# Reading a Two-Sided Epitope: A Nanobody Against a Reverse Transcriptase-like Protein

## The chemical problem

The target was a reverse transcriptase-like protein from Chloroflexota, and the sequence used may be only one domain of it. The binder was a nanobody, a single antibody domain that reaches its target mainly through three loops, CDR1, CDR2 and CDR3.

Target sequence: MSPEGRPIIRLLFDGGSRGNPGPGYGTYRVDFPEGNFFYDYLDFDRRMTSNEAEYQTLLTGLDTLLSLLQRTGKDPRDYKLEVLGDSALVLSQVSGAWKARNPRMRRLRDEVRERLSQFGEYELVQVPRSLSVRYLGH

Starting nanobody sequence: QVQLQESGGGLVQAGGSLRLSCAASGSILSSDFLGWYRQAPGKQREFVAISITSIIMSAGSVKGRFTISRDNAKNTVYLQMNSLEPEDTAVYYCNVGRITRDYWGQGTQVTVSA

Backbone model:
């Protein structure tokens, strides 16, 4: 429960590439306040930088979560979303603490911001890689 | 490009069971939402059960009684309906959902008599 009384959904993401650039991959996990959760492994099957893979992993998790809420008759405005990841670049560009000068990064940042804005509240939380490994099984 | 055909509906007594099938033509992706919805006369269509990746969720009114499943080899989605009640009477629809587009079957009638 957030301070404003909204139940909290947590999304943890971690993306990467084999080479930089190289084939992209990622894992995300969504935990609901009721205790159930889901996760997915992503193979983007194309070359991307590791930062692009981080962004795409987060965006895919957000789109899947938003679609699940809609399909089960729930409103994202009723929730606070906590987004957790070990990517300082992604979290700082999305928050506005860092500029996204690359047009591809700027587009991805704007797409992520648009999805986040659909929730009643959101918070971006940088977490140690050890927590990502524990929750996502790297 | 996906076509869906439901089957397995019919008349059943309260307390009985039915299994609905939804045969898909075309590719169902691992990322697709697979769902069952229902619409009773005079009511809006409502969520019954959904499957995505590693999760299955059901509406509160059918929790513990209805289970969604899939057979990837047969490209078929199922809804196992147990302990049926007269309020479960509705047309049941199969759904394959993607972010930008949904595919729907034509529906199958389930009627539960007291």

Residues are numbered sequentially along each chain, so the nanobody numbers do not follow an antibody numbering scheme.

The site posed a mixed problem. On one side lay a target helix presenting Thr64, Ser67, Leu68, Arg71 and Thr72. On the other lay target strands carrying Phe32, Asn36, Phe37, Phe38, Tyr39 and Asp40. A binder therefore had to satisfy greasy surface, a positive charge at Arg71 and a negative charge at Asp40, all within one footprint.

The starting nanobody divided this work among its loops. In CDR1, Phe33 lay against the helix. In CDR2, Ile50 and Met57 covered Leu68, Ile55 met Phe32 and Phe38, and Thr53 reached Asp40 and the backbone of Tyr39. In CDR3, Asn95 hydrogen-bonded to Arg71 and Asp102 formed a salt bridge with it, while Ile99 touched Asp63. Two framework residues helped: Tyr37 hydrogen-bonded to the backbone of Arg71, and Phe47 sat against Thr72.

No binding was measured at any point; the structures and the effects of mutations described here all come from computed predictions.

## Round 1: Phe33Leu, Ile55Leu and Ile99Val

The first round changed one hydrophobic residue in each CDR: Phe33Leu, Ile55Leu and Ile99Val. The triple mutant was more likely to bind, by the model, and all three mutations entered the template. Leu33 kept Ser67, Leu68 and Arg71 but gave up Thr64. Leu55 exchanged Phe32 for Asn36 and Phe37 while holding Phe38, and Val99 still met Asp63. Elsewhere, nanobody Ser30 gained a hydrogen bond to Asp40, whereas Tyr37 and the backbone of Arg98 lost theirs to Arg71. Leu55's broader reach over the strands may have helped, but the three mutations were not separated here.

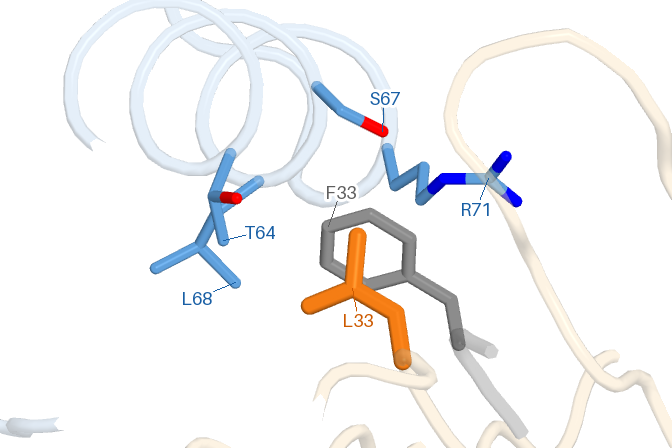
Phe33Leu beside target residues Thr64, Ser67, Leu68 and Arg71, with the old side chain in gray, the new one in orange and the target's residues in blue. Only one of the repeated predictions is pictured each time, with dashes for its possible hydrogen bonds; a bond that most other predictions lack is treated as absent in the text.

## Round 2: Leu33Met and Asn95His

Leu33Met in CDR1 was combined with Asn95His in CDR3. Predicted binding was weaker, and the template stayed as it was. Met33 regained Thr64 but no longer touched Arg71. Asn95 had hydrogen-bonded to Arg71; His95 only rested against it. Tyr37 recovered its hydrogen bond to the Arg71 backbone, but Ser30 lost its bond to Asp40. The poorer polar pairing with Arg71 was a plausible cost, though the pair cannot be divided into separate effects.

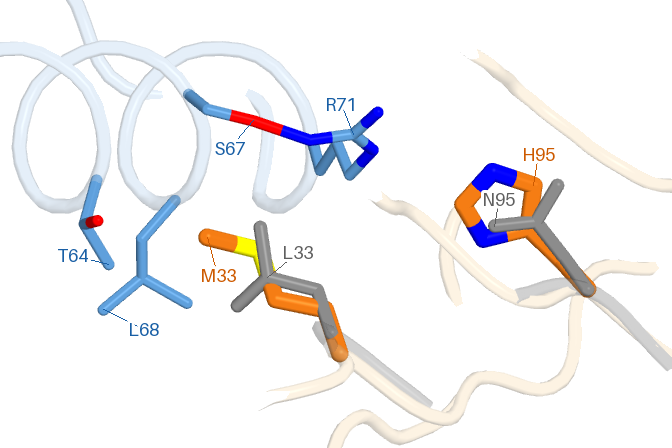
Leu33Met and Asn95His near target residues Thr64, Ser67, Leu68 and Arg71.

## Round 3: Ser30Ala, Gly97Asn and Arg98Asn

This round joined Ser30Ala in CDR1 to two neighboring CDR3 mutations, Gly97Asn and Arg98Asn. The combination was predicted to be strongly deleterious and was not kept. In the template, Ser30 hydrogen-bonded to Asp40, while Gly97 and Arg98 made only slight contact with Arg71. After mutation, the model could not place any of the three residues with confidence. Alanine certainly lacks the hydroxyl needed for the Ser30 bond, but the contacts cannot show how much each mutation contributed.

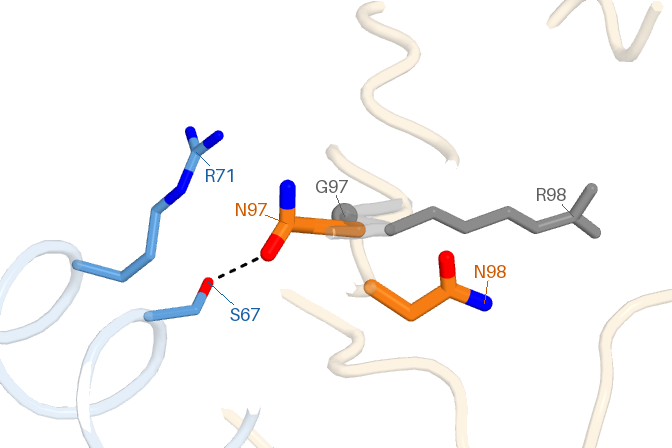
Gly97Asn and Arg98Asn near target residues Ser67 and Arg71.

## Round 4: Leu33Phe

Leu33Phe put an aromatic ring back at the CDR1 position facing the helix. It scored far above the template and was carried forward, alongside the retained Leu55 and Val99. Phe33 covered Thr64 as well as Ser67, Leu68 and Arg71, and Tyr37 regained its hydrogen bond to the Arg71 backbone. These gains came despite the loss of Ser30's bond to Asp40 and Met57's contact with Thr72. The larger aromatic surface probably suited this face of the helix better than leucine. The result also suggests that Phe33Leu was not what had helped in the first round.

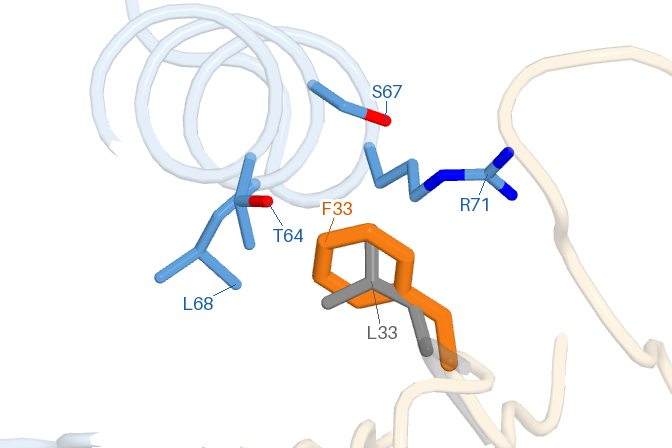
Leu33Phe against target residues Thr64, Ser67, Leu68 and Arg71.

## Round 5: Leu55Tyr

At the CDR2 position facing the strands, Leu55Tyr replaced a compact aliphatic side chain with a larger, partly polar ring. The mutation was expected to reduce affinity, so Leu55 remained. Tyr55 kept Asn36, Phe37 and Phe38 and added Phe32 and Leu68, while Met57 moved its contact from Leu68 to Thr72. More contacts thus accompanied a poorer prediction. Tyrosine's extra bulk may have fitted less comfortably, although the contact list alone does not explain the loss.

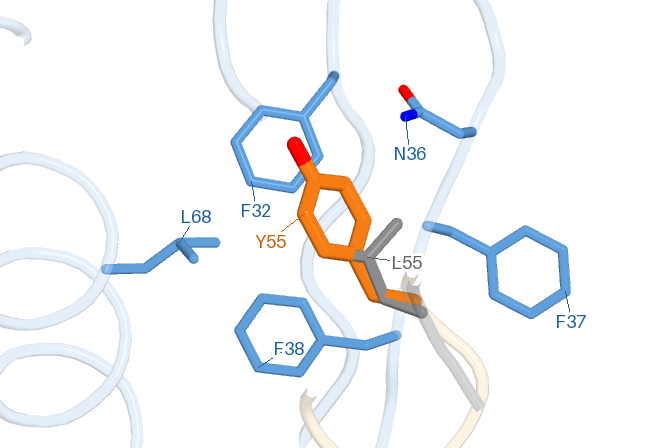
Leu55Tyr among target residues Phe32, Asn36, Phe37, Phe38 and Leu68.

## Round 6: Ser54Thr

Ser54Thr added a methyl group beside the strand-facing part of CDR2. It was predicted to be neutral, and the template kept serine. Ser54 had only grazed Phe37, Phe38 and Tyr39; Thr54 settled against Tyr39, and Ile52 gained contact with Thr64. Both residues are small and carry a hydroxyl, which may be why the exchange mattered so little.

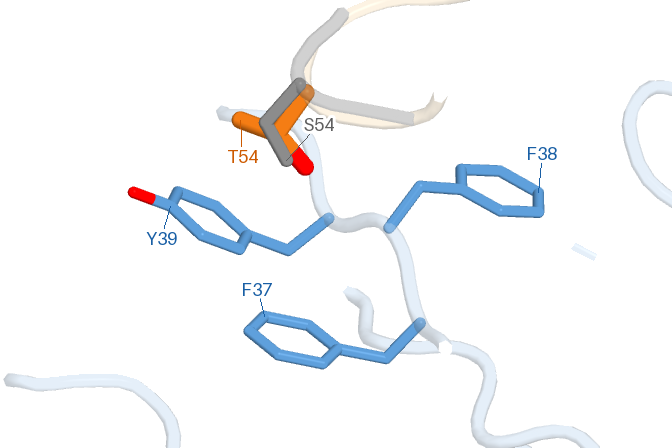
Ser54Thr near target residues Phe37, Phe38 and Tyr39.

## Round 7: Ser54Gly and Leu55Ile

Two adjacent CDR2 residues changed together, Ser54Gly and Leu55Ile. By the model, the double mutant was far less likely to bind, and neither mutation was retained. Gly54 made no lasting contact with the target. Ile55 still met Phe37 and Phe38 but lost Asn36. Isoleucine has the same size and greasiness as leucine but a different branching pattern, which may have covered this patch less well; the accompanying glycine prevents a firm assignment.

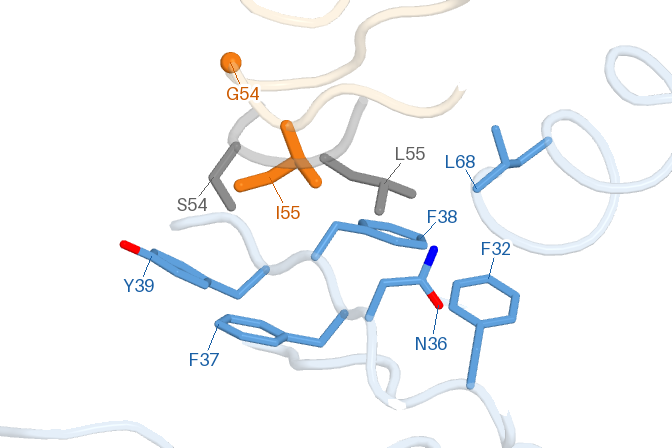
Ser54Gly and Leu55Ile near target residues Phe32, Asn36, Phe37, Phe38, Tyr39 and Leu68.

## Round 8: Met57Gln and Arg98Val

Met57Gln in CDR2 was paired with Arg98Val in CDR3. The pair scored far below the template, which was left unchanged. Met57 had rested on Leu68, whereas Gln57 made only slight contact with several residues, among them Leu68, Thr72 and Lys74. Val98 gained a hydrogen bond from its backbone to Arg71, and Ile50 and Leu55 each picked up a new neighbor on the helix. A polar amide was probably a poor substitute for methionine against Leu68, but the effect of Arg98Val was not isolated.

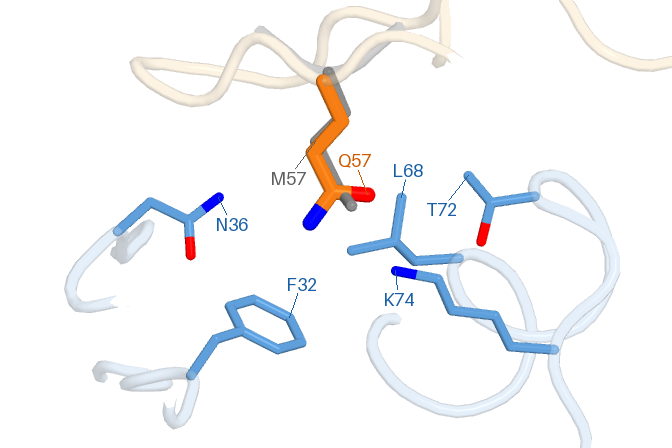
Met57Gln near target residues Phe32, Asn36, Leu68, Thr72 and Lys74.

## Round 9: Phe33Tyr

Phe33Tyr added a hydroxyl to the ring facing the helix. Predicted binding was weaker, and phenylalanine stayed in the template. Tyr33 preserved all four helix contacts and gained a hydrogen bond to the backbone of Thr64. At the same time, Ile52 lost Phe38 and Leu55 lost Phe37. The added polar group may have cost more than its new bond returned, perhaps through those losses over the strands.

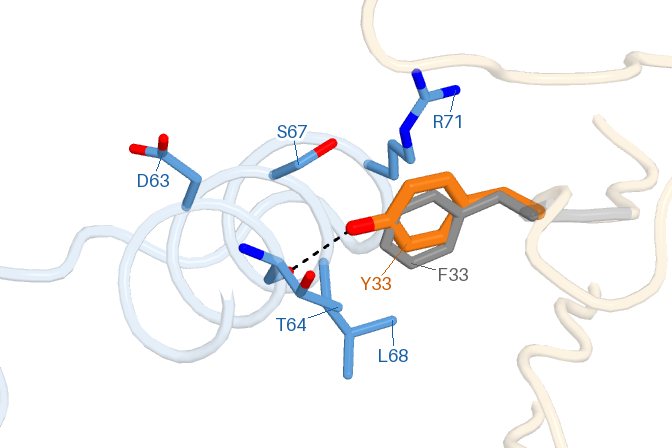
Phe33Tyr near target residues Asp63, Thr64, Ser67, Leu68 and Arg71.

## Round 10: Gly97Gln

Gly97Gln placed a long polar side chain where CDR3 had none. Tested alone, it was predicted to be severely deleterious, and Gly97 was kept. Glycine had made only slight contact with Arg71, while the model could not position Gln97 confidently. The likeliest reading is that this part of CDR3 tolerated a bulky side chain poorly.

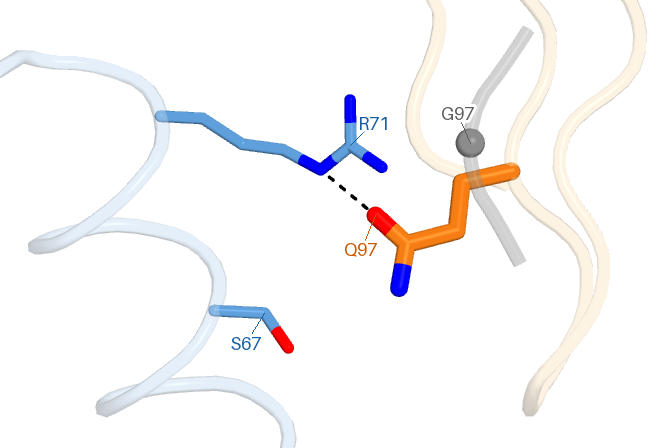
Gly97Gln near target residues Ser67 and Arg71.

## Round 11: Thr53Ser, Ser54Gly and Met57Ala

Three CDR2 side chains were trimmed at once: Thr53Ser, Ser54Gly and Met57Ala. The set was expected to reduce affinity and was set aside. Ser53 kept the hydrogen bond to the Tyr39 backbone but lost Thr53's contact with Asp40. Gly54 and Ala57 had no stable contact with the target, so Met57's cover over Leu68 disappeared. Leu55 gained Phe32. Lost side-chain surface probably outweighed that gain, without showing which mutation mattered most.

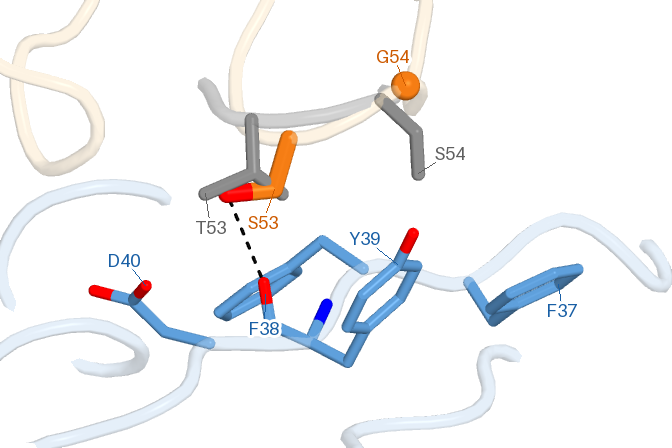
Thr53Ser and Ser54Gly near target residues Phe37, Phe38, Tyr39 and Asp40.

## Round 12: Ser54Arg, Asn95Tyr and Asp102Asn

Ser54Arg in CDR2 joined two CDR3 mutations, Asn95Tyr and Asp102Asn. Together they scored far below the template, and none was adopted. Arg54 gained a hydrogen bond to Tyr39, and Tyr95 kept the bond to Arg71 while also lying against it. Asn102 could still hydrogen-bond to Arg71, but the salt bridge was gone. Phe33, Ile52 and Thr53 also lost contacts with Thr64, Phe38 and Asp40, respectively. Removing the negative charge opposite Arg71 was a likely contributor, not a proven sole cause.

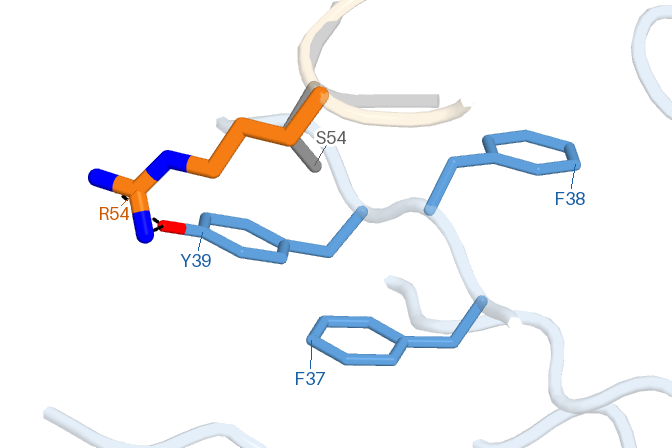
Ser54Arg near target residues Phe37, Phe38 and Tyr39.

## Round 13: Ser31Lys and Thr53Leu

Ser31Lys in CDR1 and Thr53Leu in CDR2 altered the side of the binder near Asp40. Together they were expected to enhance affinity, and both entered the template. Ser31 had made only slight contact with Asp40; Lys31 formed a salt bridge with it and a hydrogen bond to the Tyr41 backbone. Leu53 gave up Thr53's bond to the Tyr39 backbone but covered Phe38 as well as Asp40. Ser54 gained a hydrogen bond to the Phe37 backbone, and Ile50 and Leu55 reached Thr72 and Leu68, though Ile52 lost Phe38. The new pairing of opposite charges probably helped, but Leu53 may have shared in the gain.

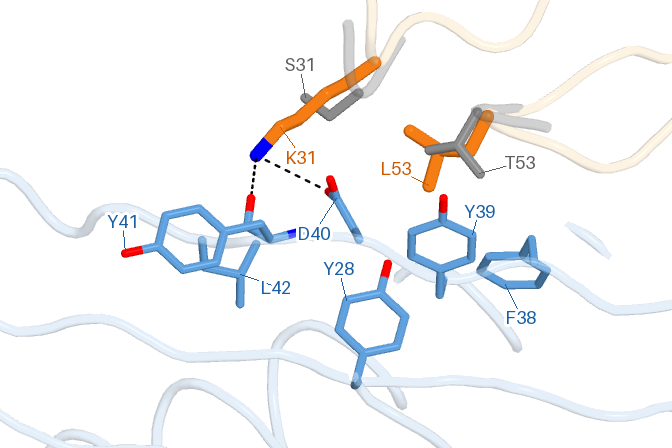
Ser31Lys and Thr53Leu near target residues Tyr28, Phe38, Tyr39, Asp40, Tyr41 and Leu42.

## Round 14: Ser54Gly, Leu55Glu and Gly97Thr

Ser54Gly and Leu55Glu in CDR2 were combined with Gly97Thr in CDR3. The model judged this version far less likely to bind, and the template did not change. Gly54 lost the bond to the Phe37 backbone and the contact with Tyr39. Glu55 hydrogen-bonded to Asn36 but gave up Leu55's contacts with Phe37, Phe38 and Leu68. Thr97 gained a hydrogen bond to Arg71 as Asn95 lost its own. A charged group was probably ill suited to so hydrophobic a patch, though the other mutations may also have cost binding.

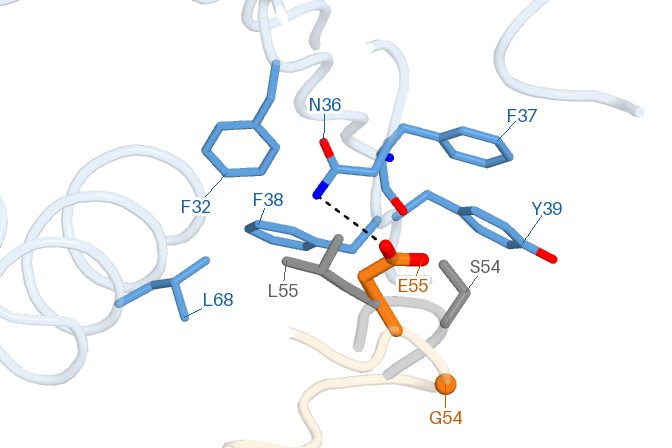
Ser54Gly and Leu55Glu near target residues Phe32, Asn36, Phe37, Phe38, Tyr39 and Leu68.

## Round 15: Leu55Ile and Gly97Asp

Leu55Ile returned to CDR2 alongside Gly97Asp in CDR3. Predicted binding was much weaker, and both template residues stayed. Leu55 had spanned Asn36, Phe37, Phe38 and Leu68, but neither Ile55 nor Asp97 could be placed reliably. Aspartate's charge might have been expected to suit Arg71, yet no dependable contact appeared. The uncertain placement leaves the cause, and each mutation's share, unresolved.

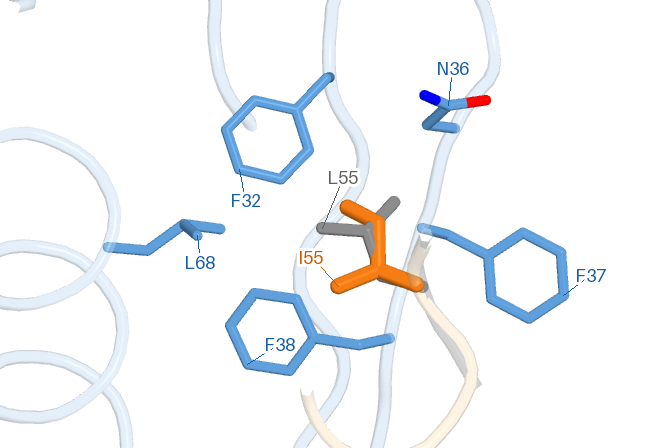
Leu55Ile near target residues Phe32, Asn36, Phe37, Phe38 and Leu68.

## Round 16: Ser54Phe, Leu55Trp and Arg98Glu

Two large aromatic residues, Ser54Phe and Leu55Trp, were introduced in CDR2 with Arg98Glu in CDR3. The combination was predicted to be highly deleterious, leaving the template intact. Phe54 found no lasting contact and lost serine's bond to the Phe37 backbone. Trp55 touched every strand and helix neighbor of Leu55 and added Phe32. Glu98 gained a hydrogen bond from its backbone to Arg71. Excess bulk in CDR2 may have been harmful despite the wider contact, but the three effects remained entangled.

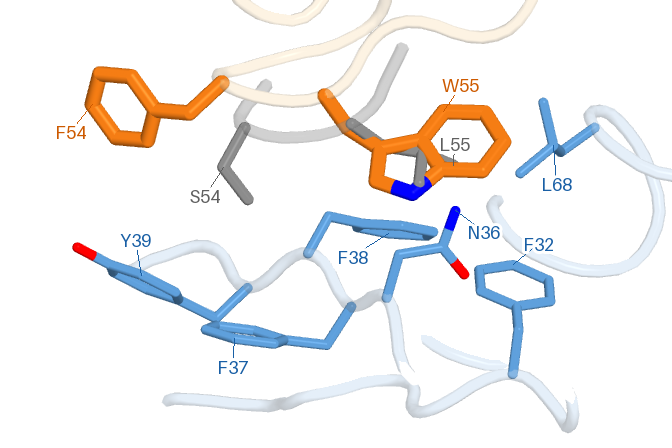
Ser54Phe and Leu55Trp near target residues Phe32, Asn36, Phe37, Phe38, Tyr39 and Leu68.

## Round 17: Leu53Arg, Leu55Val and Asp102Thr

Leu53Arg and Leu55Val changed CDR2, while Asp102Thr changed CDR3. This triple mutant scored far below the template, and none of its mutations was carried forward. Arg53 formed a salt bridge with Asp40 and a hydrogen bond to the Tyr39 backbone, but Lys31 lost its own salt bridge and its bond to Tyr41. Val55 no longer reached Asn36 or Leu68. Thr102 hydrogen-bonded to Arg71 without the former salt bridge, and Asn95 lost its bond there. A second positive charge near Asp40 may simply have competed with Lys31, one of several possible costs.

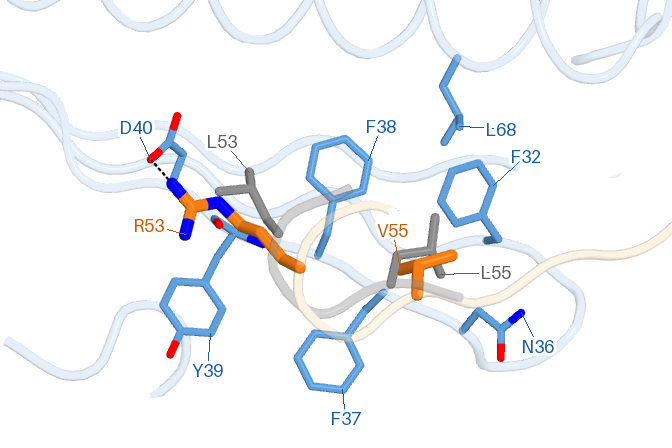
Leu53Arg and Leu55Val near target residues Phe32, Asn36, Phe37, Phe38, Tyr39, Asp40 and Leu68.

## The resulting design

The best design was the template established by Ser31Lys and Thr53Leu. It also carried Ile55Leu and Ile99Val, with the original Phe33 restored. Against the starting nanobody, its predicted binding was far stronger, and the model was confident in its interface.

Final nanobody sequence: QVQLQESGGGLVQAGGSLRLSCAASGSILSKDFLGWYRQAPGKQREFVAISILSLIMSAGSVKGRFTISRDNAKNTVYLQMNSLEPEDTAVYYCNVGRVTRDYWGQGTQVTVSA

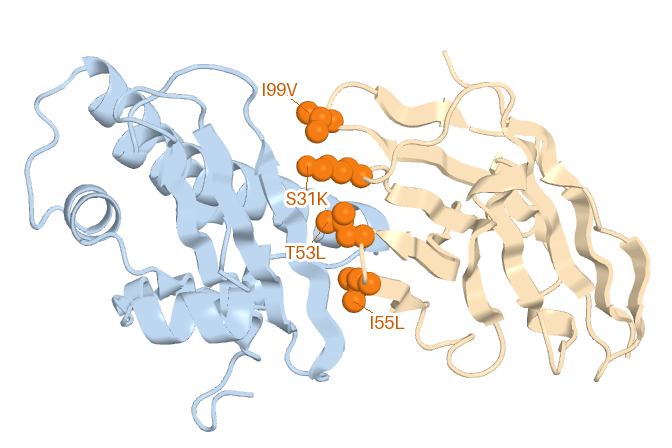
The whole final complex, with the target in pale blue, the binder in pale orange and the side chains that differ from the start shown as orange spheres.

## What this target wants from a binder

The predictions favored an aromatic, nonpolar residue at binder position 33, against the helix formed by Thr64, Ser67, Leu68 and Arg71. Phenylalanine outperformed leucine and tyrosine in single-mutation comparisons; methionine was tried only with another mutation.

At position 55, they favored leucine against Asn36, Phe37, Phe38 and Leu68. Tyrosine was worse on its own. Isoleucine, valine, glutamate and tryptophan appeared only in losing combinations, so their individual costs are less certain. More contacts did not guarantee a better prediction.

Near Asp40, Lys31 and Leu53 formed a favorable pair, joining a positive charge to a hydrophobic neighbor. Their separate contributions are unknown. Adding another positive charge at position 53 is not supported. Ser54 was interchangeable with threonine in an earlier template, while glycine, arginine and phenylalanine there occurred only in poorer combinations.

Around Arg71, retaining Asn95 and the negative charge of Asp102 is the prudent choice, though their replacements were never tested alone. Gly97 is best left without a side chain: glutamine was strongly unfavorable by itself, and every other replacement occurred in a losing set. Changes at Arg98 also lost only in company, even when its backbone gained a bond to Arg71.

Met57 appears useful over Leu68, but glutamine and alanine were tested only alongside other mutations. Val99 belongs to the best design without having been isolated. Tyr37, Phe47 and Ile50 also contribute contacts, but were never varied. Overall, the predictions favor a fitted hydrophobic center with opposite charges placed at Arg71 and Asp40, and caution against bulk or charge where Leu55 meets the strands.